Shaping a nanobody against a Pseudomonas dehydrogenase domain-containing protein

The starting design is a nanobody that rests its three binding loops, CDR1 to CDR3, across strands and loops of a dehydrogenase (DH) domain-containing protein from Pseudomonas. Every structure and binding outcome here comes from computer prediction, not measurement.

The target sequence: MTIESKDWYAQNNTMPGDQFFRVYGKVTVNHPGIEPVLVPYEGPQFLDLAMRLTLKLVEHEGIFPAVVCEKNVSFSAEALTQNVPFVEIRHEGKRLISMQVQQTC

The starting nanobody: QVQLQESGGGLVQPGGSLRLSCAASGLISGTAVMSWYRQAPGKERELVATTALDTDLTQYADSVKGRFTISRDNAKNTVSLQMNSLKPEDTAVYYCNLREFSRTTEEEYWGQGTQVTVSS

Computed backbone of the complex, before any changes:
């Protein structure tokens, strides 16, 4: 399954008193009952210096119209202690997108 | 637009050393990661070592830790791989790789490879 996504943004803010790591994006889903969720990657380790997340599609029970829609997805955590160069989003065992981490302070 | 040129491969006896170099030419904008991969006959290409070009982050495959060292020179667009205590199982074609990240895009570039042979 090929998933459409756009408007991805990753930021690691290390300003004292305002520290966070965040990723945002928009994901196109086949009907409104599908909720995209970003979680930390828990598979085999890679050696490529990525901050890695998994995109899951959670399907809610019920009857939904067959209407393609676009949903926001986000991930928030404490600021990363190392200046990792990029985020990789994986979906169903495959790379979806890689993006630069904006390092701010 | 980035071109990669490897050098430094050759034939060496077990226990010996080699130093590989990879020079990147062209414009690199944004964040980049440079890596060494290797591929032995009949095996899949594997990542050996990687470094970010604008930070001190490095990573090594377990099979080479303590023997290989990746480093950047003063130009930041050249990386080297110092390979010490070489073993026959290190025999492979070694490839330089560069991944350049903009906000939401990635470009990947490969060198042509350089042969390293560890044999008596």
């Amino acid at each position: 399954m090929t998933i459409e996504s756009k408007d991805w943004y990753a930021q690691n803010n290390t300003m004292p008193g305002d520290q966070f790591f965040r990723v945002y994006g928009k994901v196109t889903v086949n009907h409104p009952g599908i909720e995209p969720v970003l979680v930390p990657y828990e598979g085999p380790q890679f050696l490529d210096l990525a901050m890695r997340l998994t995109l899951k599609l959670v399907e809610h029970e019920g009857i939904f119209p067959a209407v393609v829609c676009e949903k926001n997805v986000s991930f928030s955590a404490e600021a990363l202690t190392q200046n990792v160069p990029f985020v990789e989003i994986r979906h169903e065992g495959k790379r979806l997108i890689s993006m630069q981490v904006q390092q701010t302070c | 637009q980035v071109q990669l040129q490897e050098s430094g491969g050759g034939l060496v006896q077990p226990g010996g050393s080699l130093r590989l170099s990879c020079a990147a030419s062209g414009l690199i904008s944004g964040t980049a990661v440079m890596s060494w991969y290797r591929q032995a006959p009949g095996k899949e290409r594997e990542l050996v070592a990687t470094t970010a070009l604008d930070t001190d982050l490095t990573q090594y495959a377990d099979s080479v830790k303590g023997r290989f060292t990746i480093s950047r020179d003063n130009a930041k667009n050249t990386v080297s791989l110092q390979m010490n205590s070489l073993k026959p199982e290190d025999t492979a074609v070694y490839y330089c790789n560069l991944r350049e990240f903009s906000r939401t895009t990635e470009e990947e570039y490969w060198g042509q490879g350089t042969q390293v042979t560890v044999s008596s």

Numbering runs sequentially along each chain. In CDR1, T31 and V33 sit against target P85, with T31 also hydrogen bonding to target Q100. CDR2 covers the target's L47, D48 and L49. CDR3 lies along target S98 and Q100 and forms salt bridges, from R99 to target D48 and from E106 to target R95. Each trial alters the best design so far, the incumbent, and is judged against it.

What comes of L to W at position 57, in CDR2? The change is predicted to be very harmful. Leucine nestles against target L49 and Q82, whereas the tryptophan variant cannot be placed reliably on the target. The double ring may simply be too large for the site.

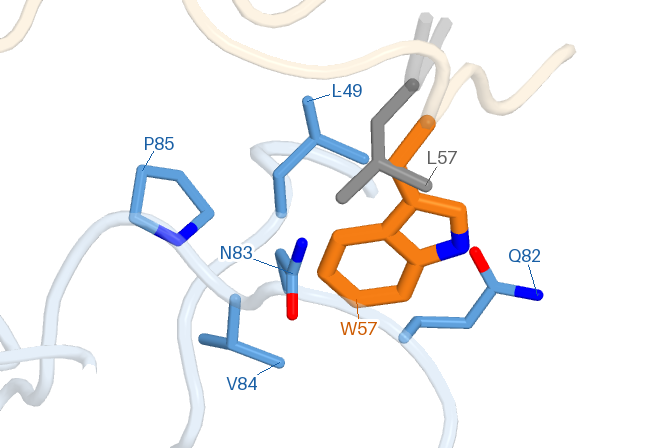
L to W at position 57 near target L49, Q82, N83, V84 and P85, with the old side chain gray, the new one orange and target residues blue. In every panel, a dashed line is a polar contact in that particular model; some don't hold up in repeat predictions, and the text doesn't count them.

How does A to S at position 52 fare? It is predicted to be harmless but no better, so the incumbent stays. Both small side chains only graze target L49 and P85 from CDR2, and the added hydroxyl appears to find no partner.

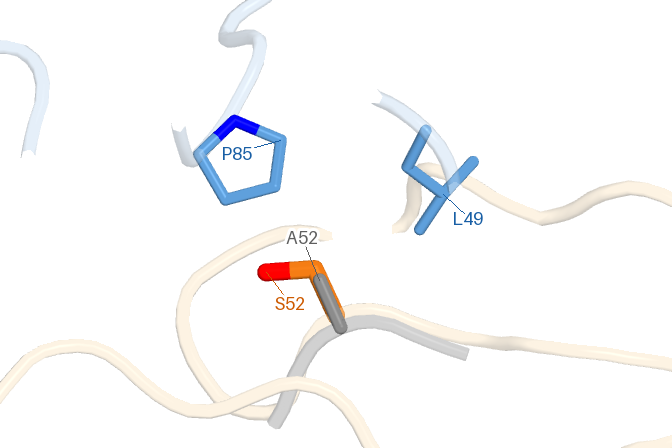
A to S at position 52, beside target L49 and P85.

What about T to V at position 51 with T to Y at position 55? This CDR2 pair is predicted to be harmful. Valine, like threonine, hardly reaches target L49. Tyrosine turns a faint touch on target N83 into packing against N83 and P85, and binder R99 gains a salt bridge to target E88. These added contacts do not explain the decline.

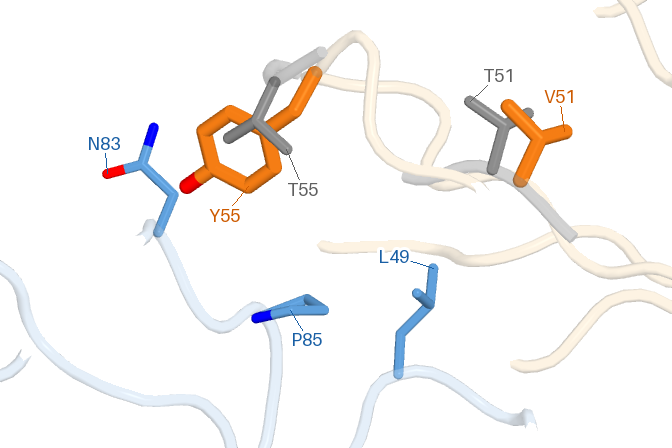
T to Y at position 55 and T to V at position 51, with target L49, N83 and P85.

In CDR1, what does T to I at position 31 do? The prediction is that it is very harmful. Isoleucine still lies against target P85 and Q100 but loses the hydrogen bond to Q100, and binder T104 comes away from target W8. The site seems to need a polar group as well as a close fit.

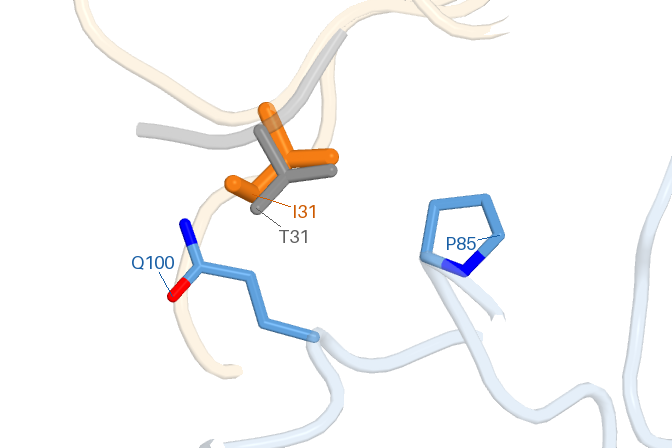
T to I at position 31, with target P85 and Q100.

What if L to F at position 57 accompanies S to G at position 102? Together they are predicted to be harmful. Phenylalanine keeps leucine's contacts and adds target V84 and P85. In CDR3, however, position 102 loses its backbone hydrogen bond to target Q100, and binder F101 slips off that same residue. Glycine may loosen the loop, though either change could be responsible.

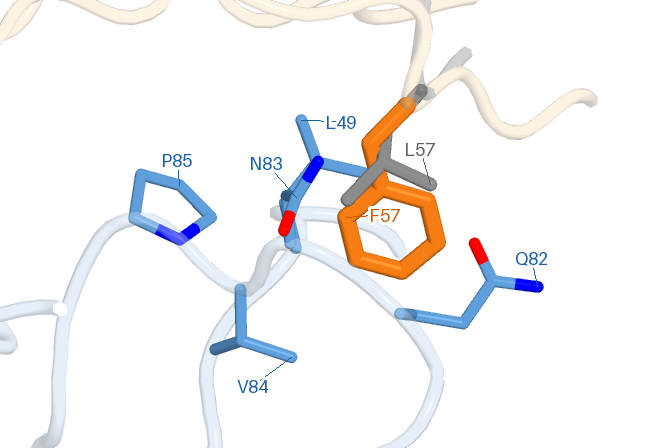
L to F at position 57, among target L49, Q82, N83, V84 and P85.

What does T to A at position 58 do? It is predicted to be helpful, and this variant becomes the incumbent. Neither residue does more than brush target L49, but the CDR2 neighbors gain: Q59 hydrogen bonds to the backbone of target D48 and L49, and A52 settles against target P85. A smaller side chain may let the loop seat better, outweighing the hydrogen bonds lost from binder S102 to target Q100 and from binder E106 to target S98.

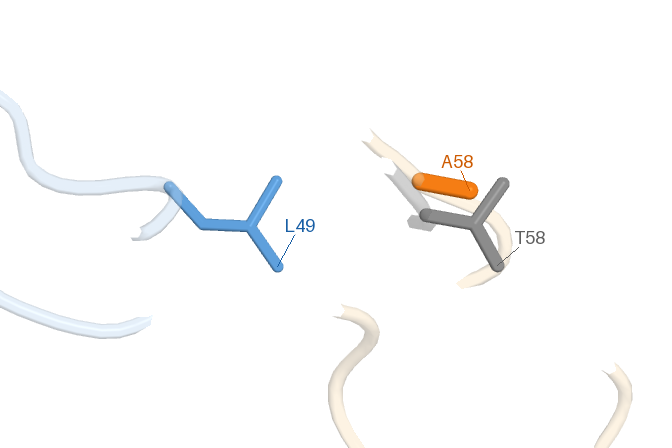
T to A at position 58, beside target L49.

How do T to N at position 51 and S to P at position 102 work together? They are predicted to be very harmful. The old residues only skim target L49 and Q100, respectively, yet the variant has no dependable binding position. Proline restricts the backbone and could distort CDR3, but asparagine may also be at fault.

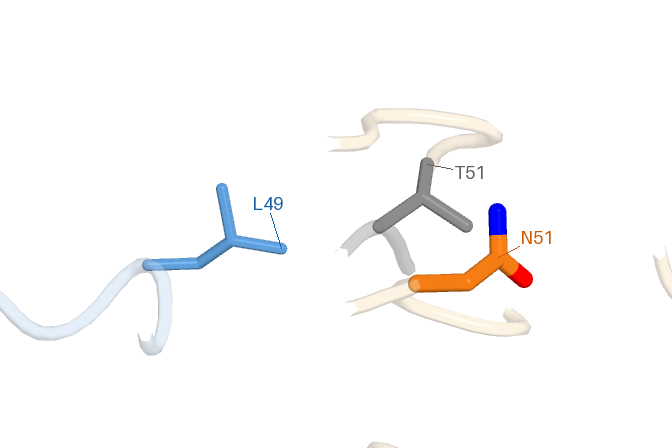
T to N at position 51, near target L49.

What follows from Q to Y at position 59 with R to H at position 103? The computed effect is strongly harmful. Histidine preserves CDR3's backbone hydrogen bonds to target Q100. Tyrosine stays against target L47 and L49 but gives up glutamine's bonds to the backbone of D48 and L49, while binder T50 loses its bond to target L47. The thinner polar network around CDR2 is a plausible cause.

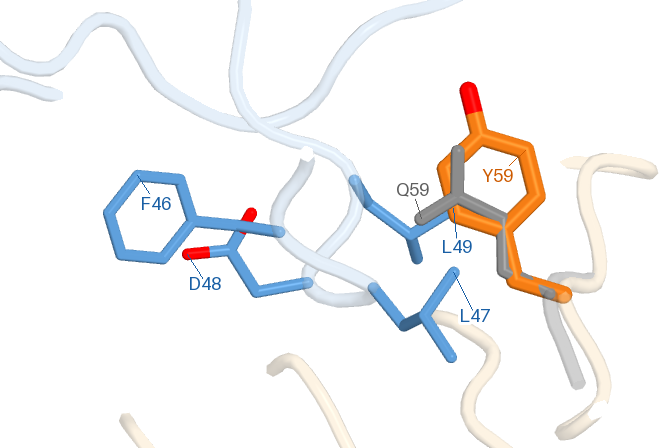
Q to Y at position 59, with target F46, L47, D48 and L49.

And T to N at position 51 with R to Y at position 99? This combination is predicted to be very harmful. In the incumbent, R99 pairs with target D48 and leans on F86, despite the target's positive R95 nearby. The variant yields no trustworthy complex. Losing the charge may matter, but the asparagine, shared with an earlier poor variant, clouds the cause.

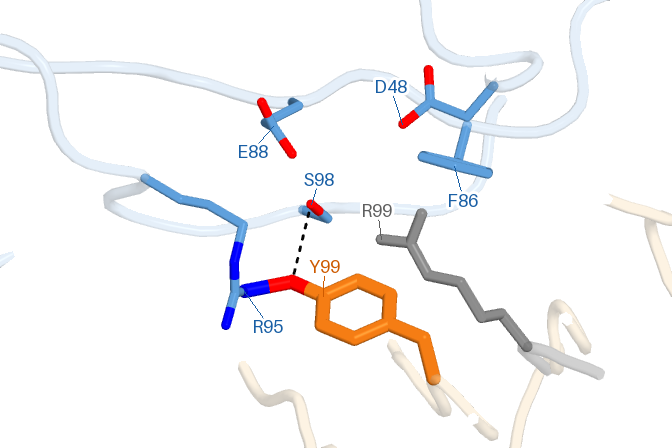
R to Y at position 99, with target D48, F86, E88, R95 and S98.

What does T to M at position 50 bring to CDR2? A large harmful effect is predicted. Methionine still meets target D48 and L49 but lacks the hydroxyl to bond with the backbone of target L47. Its length may also displace neighbors: binder L57 and Q59 lose, respectively, packing and a hydrogen bond with target L49, and R99 loses its salt bridge to target D48.

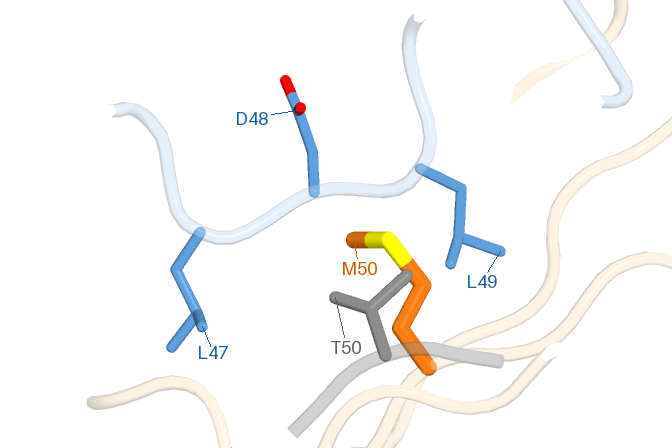
T to M at position 50, against target L47, D48 and L49.

What about T to Y at position 50 with R to Q at position 99? The pair is predicted to be very harmful. It replaces both the threonine bonded to target L47 and the arginine paired with target D48, and no convincing arrangement emerges. Added bulk, lost charge or both could unsettle the hold on this target loop.

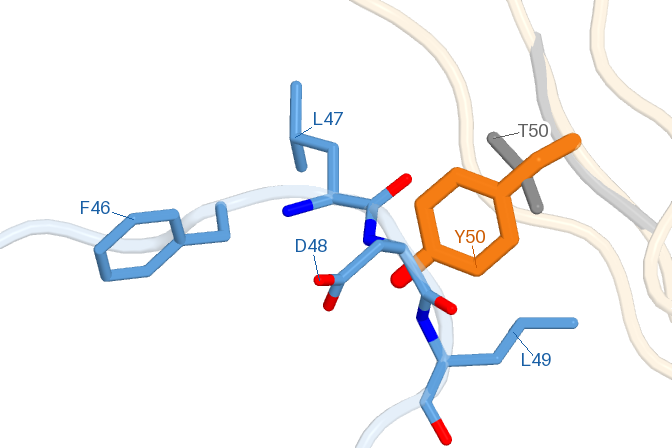
T to Y at position 50, laid onto the incumbent's pose, with target F46, L47, D48 and L49.

Where do L to I at position 57 and E to G at position 106 lead? Together they are predicted to be severely harmful. In the incumbent, leucine rests against target L49, Q82 and V84, and glutamate pairs with target R95. The variant's placement is too uncertain to read contacts from. Glycine cannot form that salt bridge, which may be the trouble, though isoleucine's different shape could contribute.

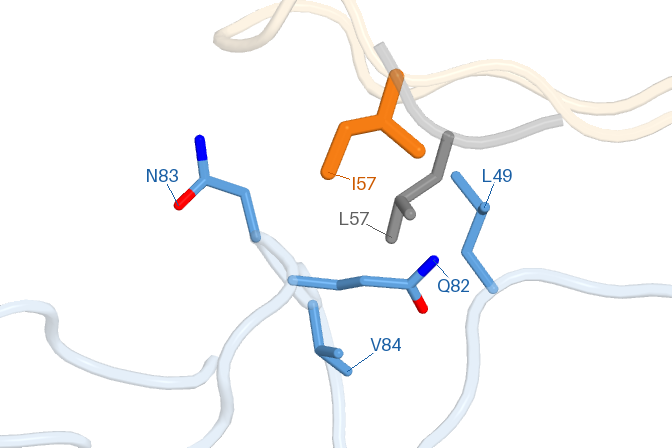
L to I at position 57, with target L49, Q82, N83 and V84.

How does CDR1 take S to F at position 29 and T to N at position 31? The changes are predicted to be helpful, and both enter the incumbent. Position 29 has no lasting target contact before or after. Asparagine retains threonine's contacts and adds hydrogen bonds to the backbone of target P85 and V101, although binder R99 leaves target F86. The amide, which can both donate and accept hydrogen bonds, offers a plausible explanation, but neither change is tested alone.

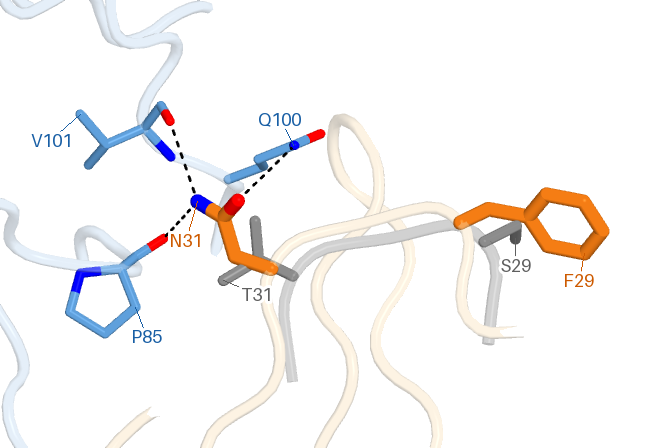
T to N at position 31 and S to F at position 29, with target P85, Q100 and V101.

What happens with S to Y at position 102, in CDR3? The change is predicted to be helpful and is carried into the incumbent. Tyrosine, like serine, only grazes target Q100, and binder Q59 loses its hydrogen bond to the backbone of target L49. The contacts do not account for the gain.

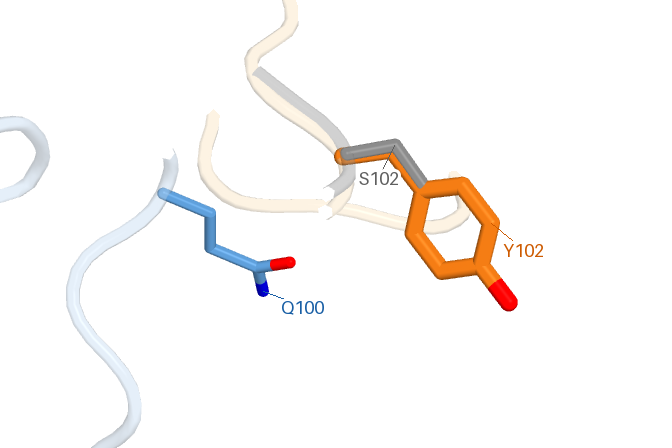
S to Y at position 102, beside target Q100.

Back in CDR2, how does D to Y at position 54 fare? It is predicted to be harmless, leaving the incumbent in place. Aspartate hardly meets target N83, while tyrosine hydrogen bonds to it through its own backbone. That bond makes no use of the ring, and the side chain here seems to matter little.

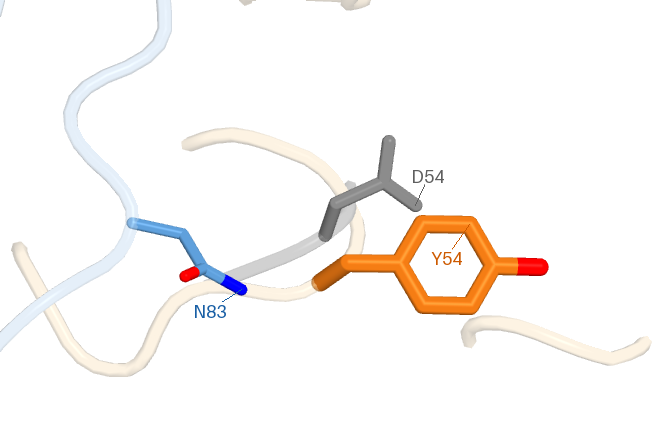
D to Y at position 54, beside target N83.

What comes of L to T at position 57? The predicted effect is neutral, and the incumbent keeps its leucine. Close contact with target L49, Q82 and V84 dwindles to a light touch on L49 and Q82. That packing appears dispensable, and the site seems to accept a smaller residue much more readily than a bulky tryptophan.

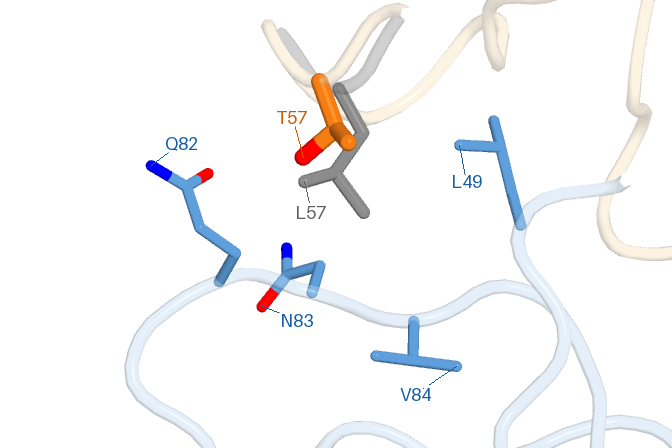
L to T at position 57, with target L49, Q82, N83 and V84.

And R to Q at position 103? This change is predicted to be harmless, with no gain to carry forward. Glutamine makes the same hydrogen bonds to target Q100 as arginine. They come from the binder's backbone, which probably explains why the positive charge can go.

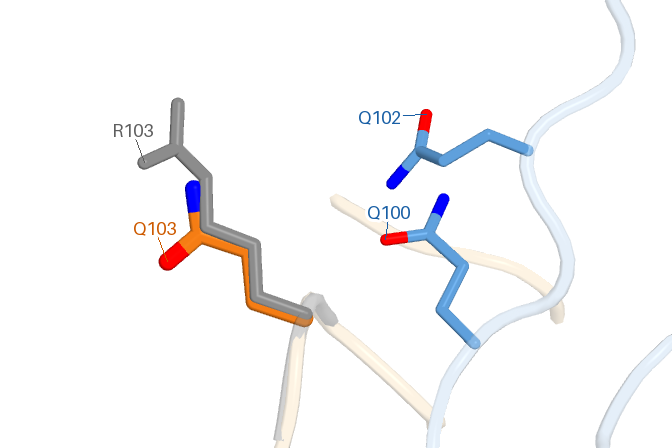
R to Q at position 103, with target Q100 and Q102.

What if G to A at position 30 accompanies R to I at position 103? The pair is predicted to be very harmful. Isoleucine keeps the backbone bonds to target Q100, while position 30, in CDR1, loses its faint touch on that residue. Next door, binder N31 loses its packing on target P85 and its bond to V101, and binder T55 loses a bond to the backbone of target N83. CDR1 may need glycine's flexibility to position N31, though isoleucine cannot be ruled out.

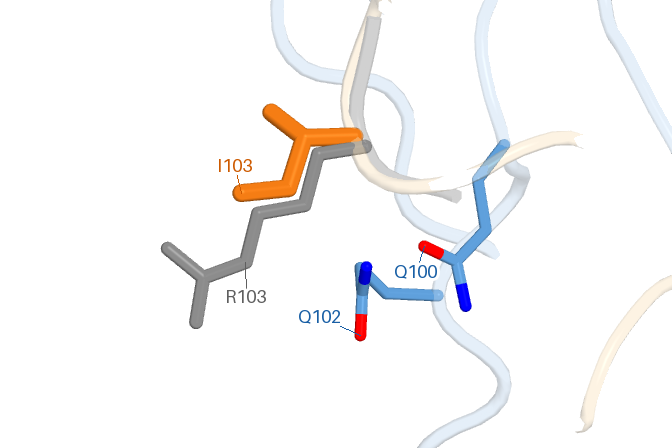
R to I at position 103, with target Q100 and Q102.

What does N to Y at position 31 do? It is predicted to be strongly harmful. Asparagine fits against target P85 and Q100 and bonds to the backbone of P85 and V101, whereas the tyrosine variant finds no reliable seat. Tyrosine has a polar tip, but its ring is probably too large to put that group where it is needed.

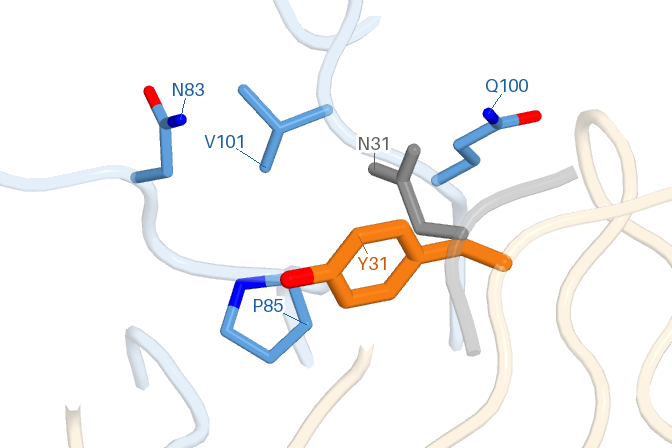
N to Y at position 31, with target N83, P85, Q100 and V101.

The best design overall carries S to F at position 29, T to N at position 31, T to A at position 58 and S to Y at position 102. It is predicted to bind far better than the start, and its interface is modelled with confidence.

The final nanobody: QVQLQESGGGLVQPGGSLRLSCAASGLIFGNAVMSWYRQAPGKERELVATTALDTDLAQYADSVKGRFTISRDNAKNTVSLQMNSLKPEDTAVYYCNLREFYRTTEEEYWGQGTQVTVSS

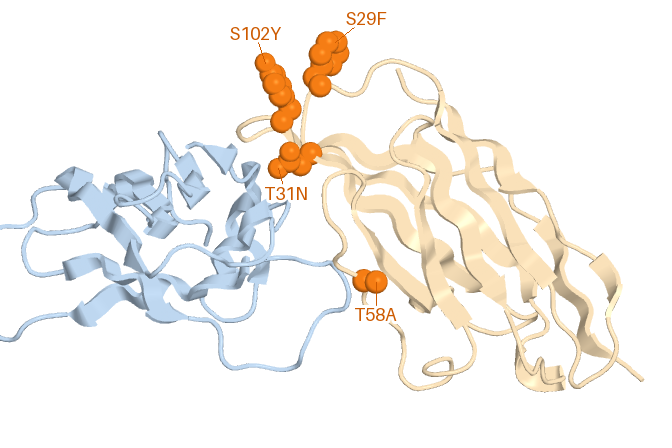
The whole final complex, with the target pale blue, the binder pale orange and the side chains that differ from the start as orange spheres.

For this target, the predictions favor compact polar side chains that can reach its backbone: asparagine at binder position 31 for target P85 and V101, and threonine at position 50 for target L47. Around them, binder V33, A52 and F101 cover the target's P85 and F86 patch, binder T55 bonds to target N83, and the binder's Q59 and framework L47 meet target L47. CDR3 holds target Q100 through the backbone of position 103, where arginine and glutamine serve about equally. It also rests T104 on target W8 and I97 and pairs an acidic E106 with target R95.

At the margins, the predictions favor alanine at position 58 and tyrosine at position 102, although neither makes much direct contact. They argue against isoleucine or tyrosine at position 31, bulkier residues at position 50 and tryptophan at position 57. Keeping binder G30, T51, Q59, R99 and E106 also looks prudent, though each is changed only as part of a pair. Across these trials, extra packing alone is a poor guide, and the predictions generally favor designs that preserve the hydrogen bonds around positions 31 and 50.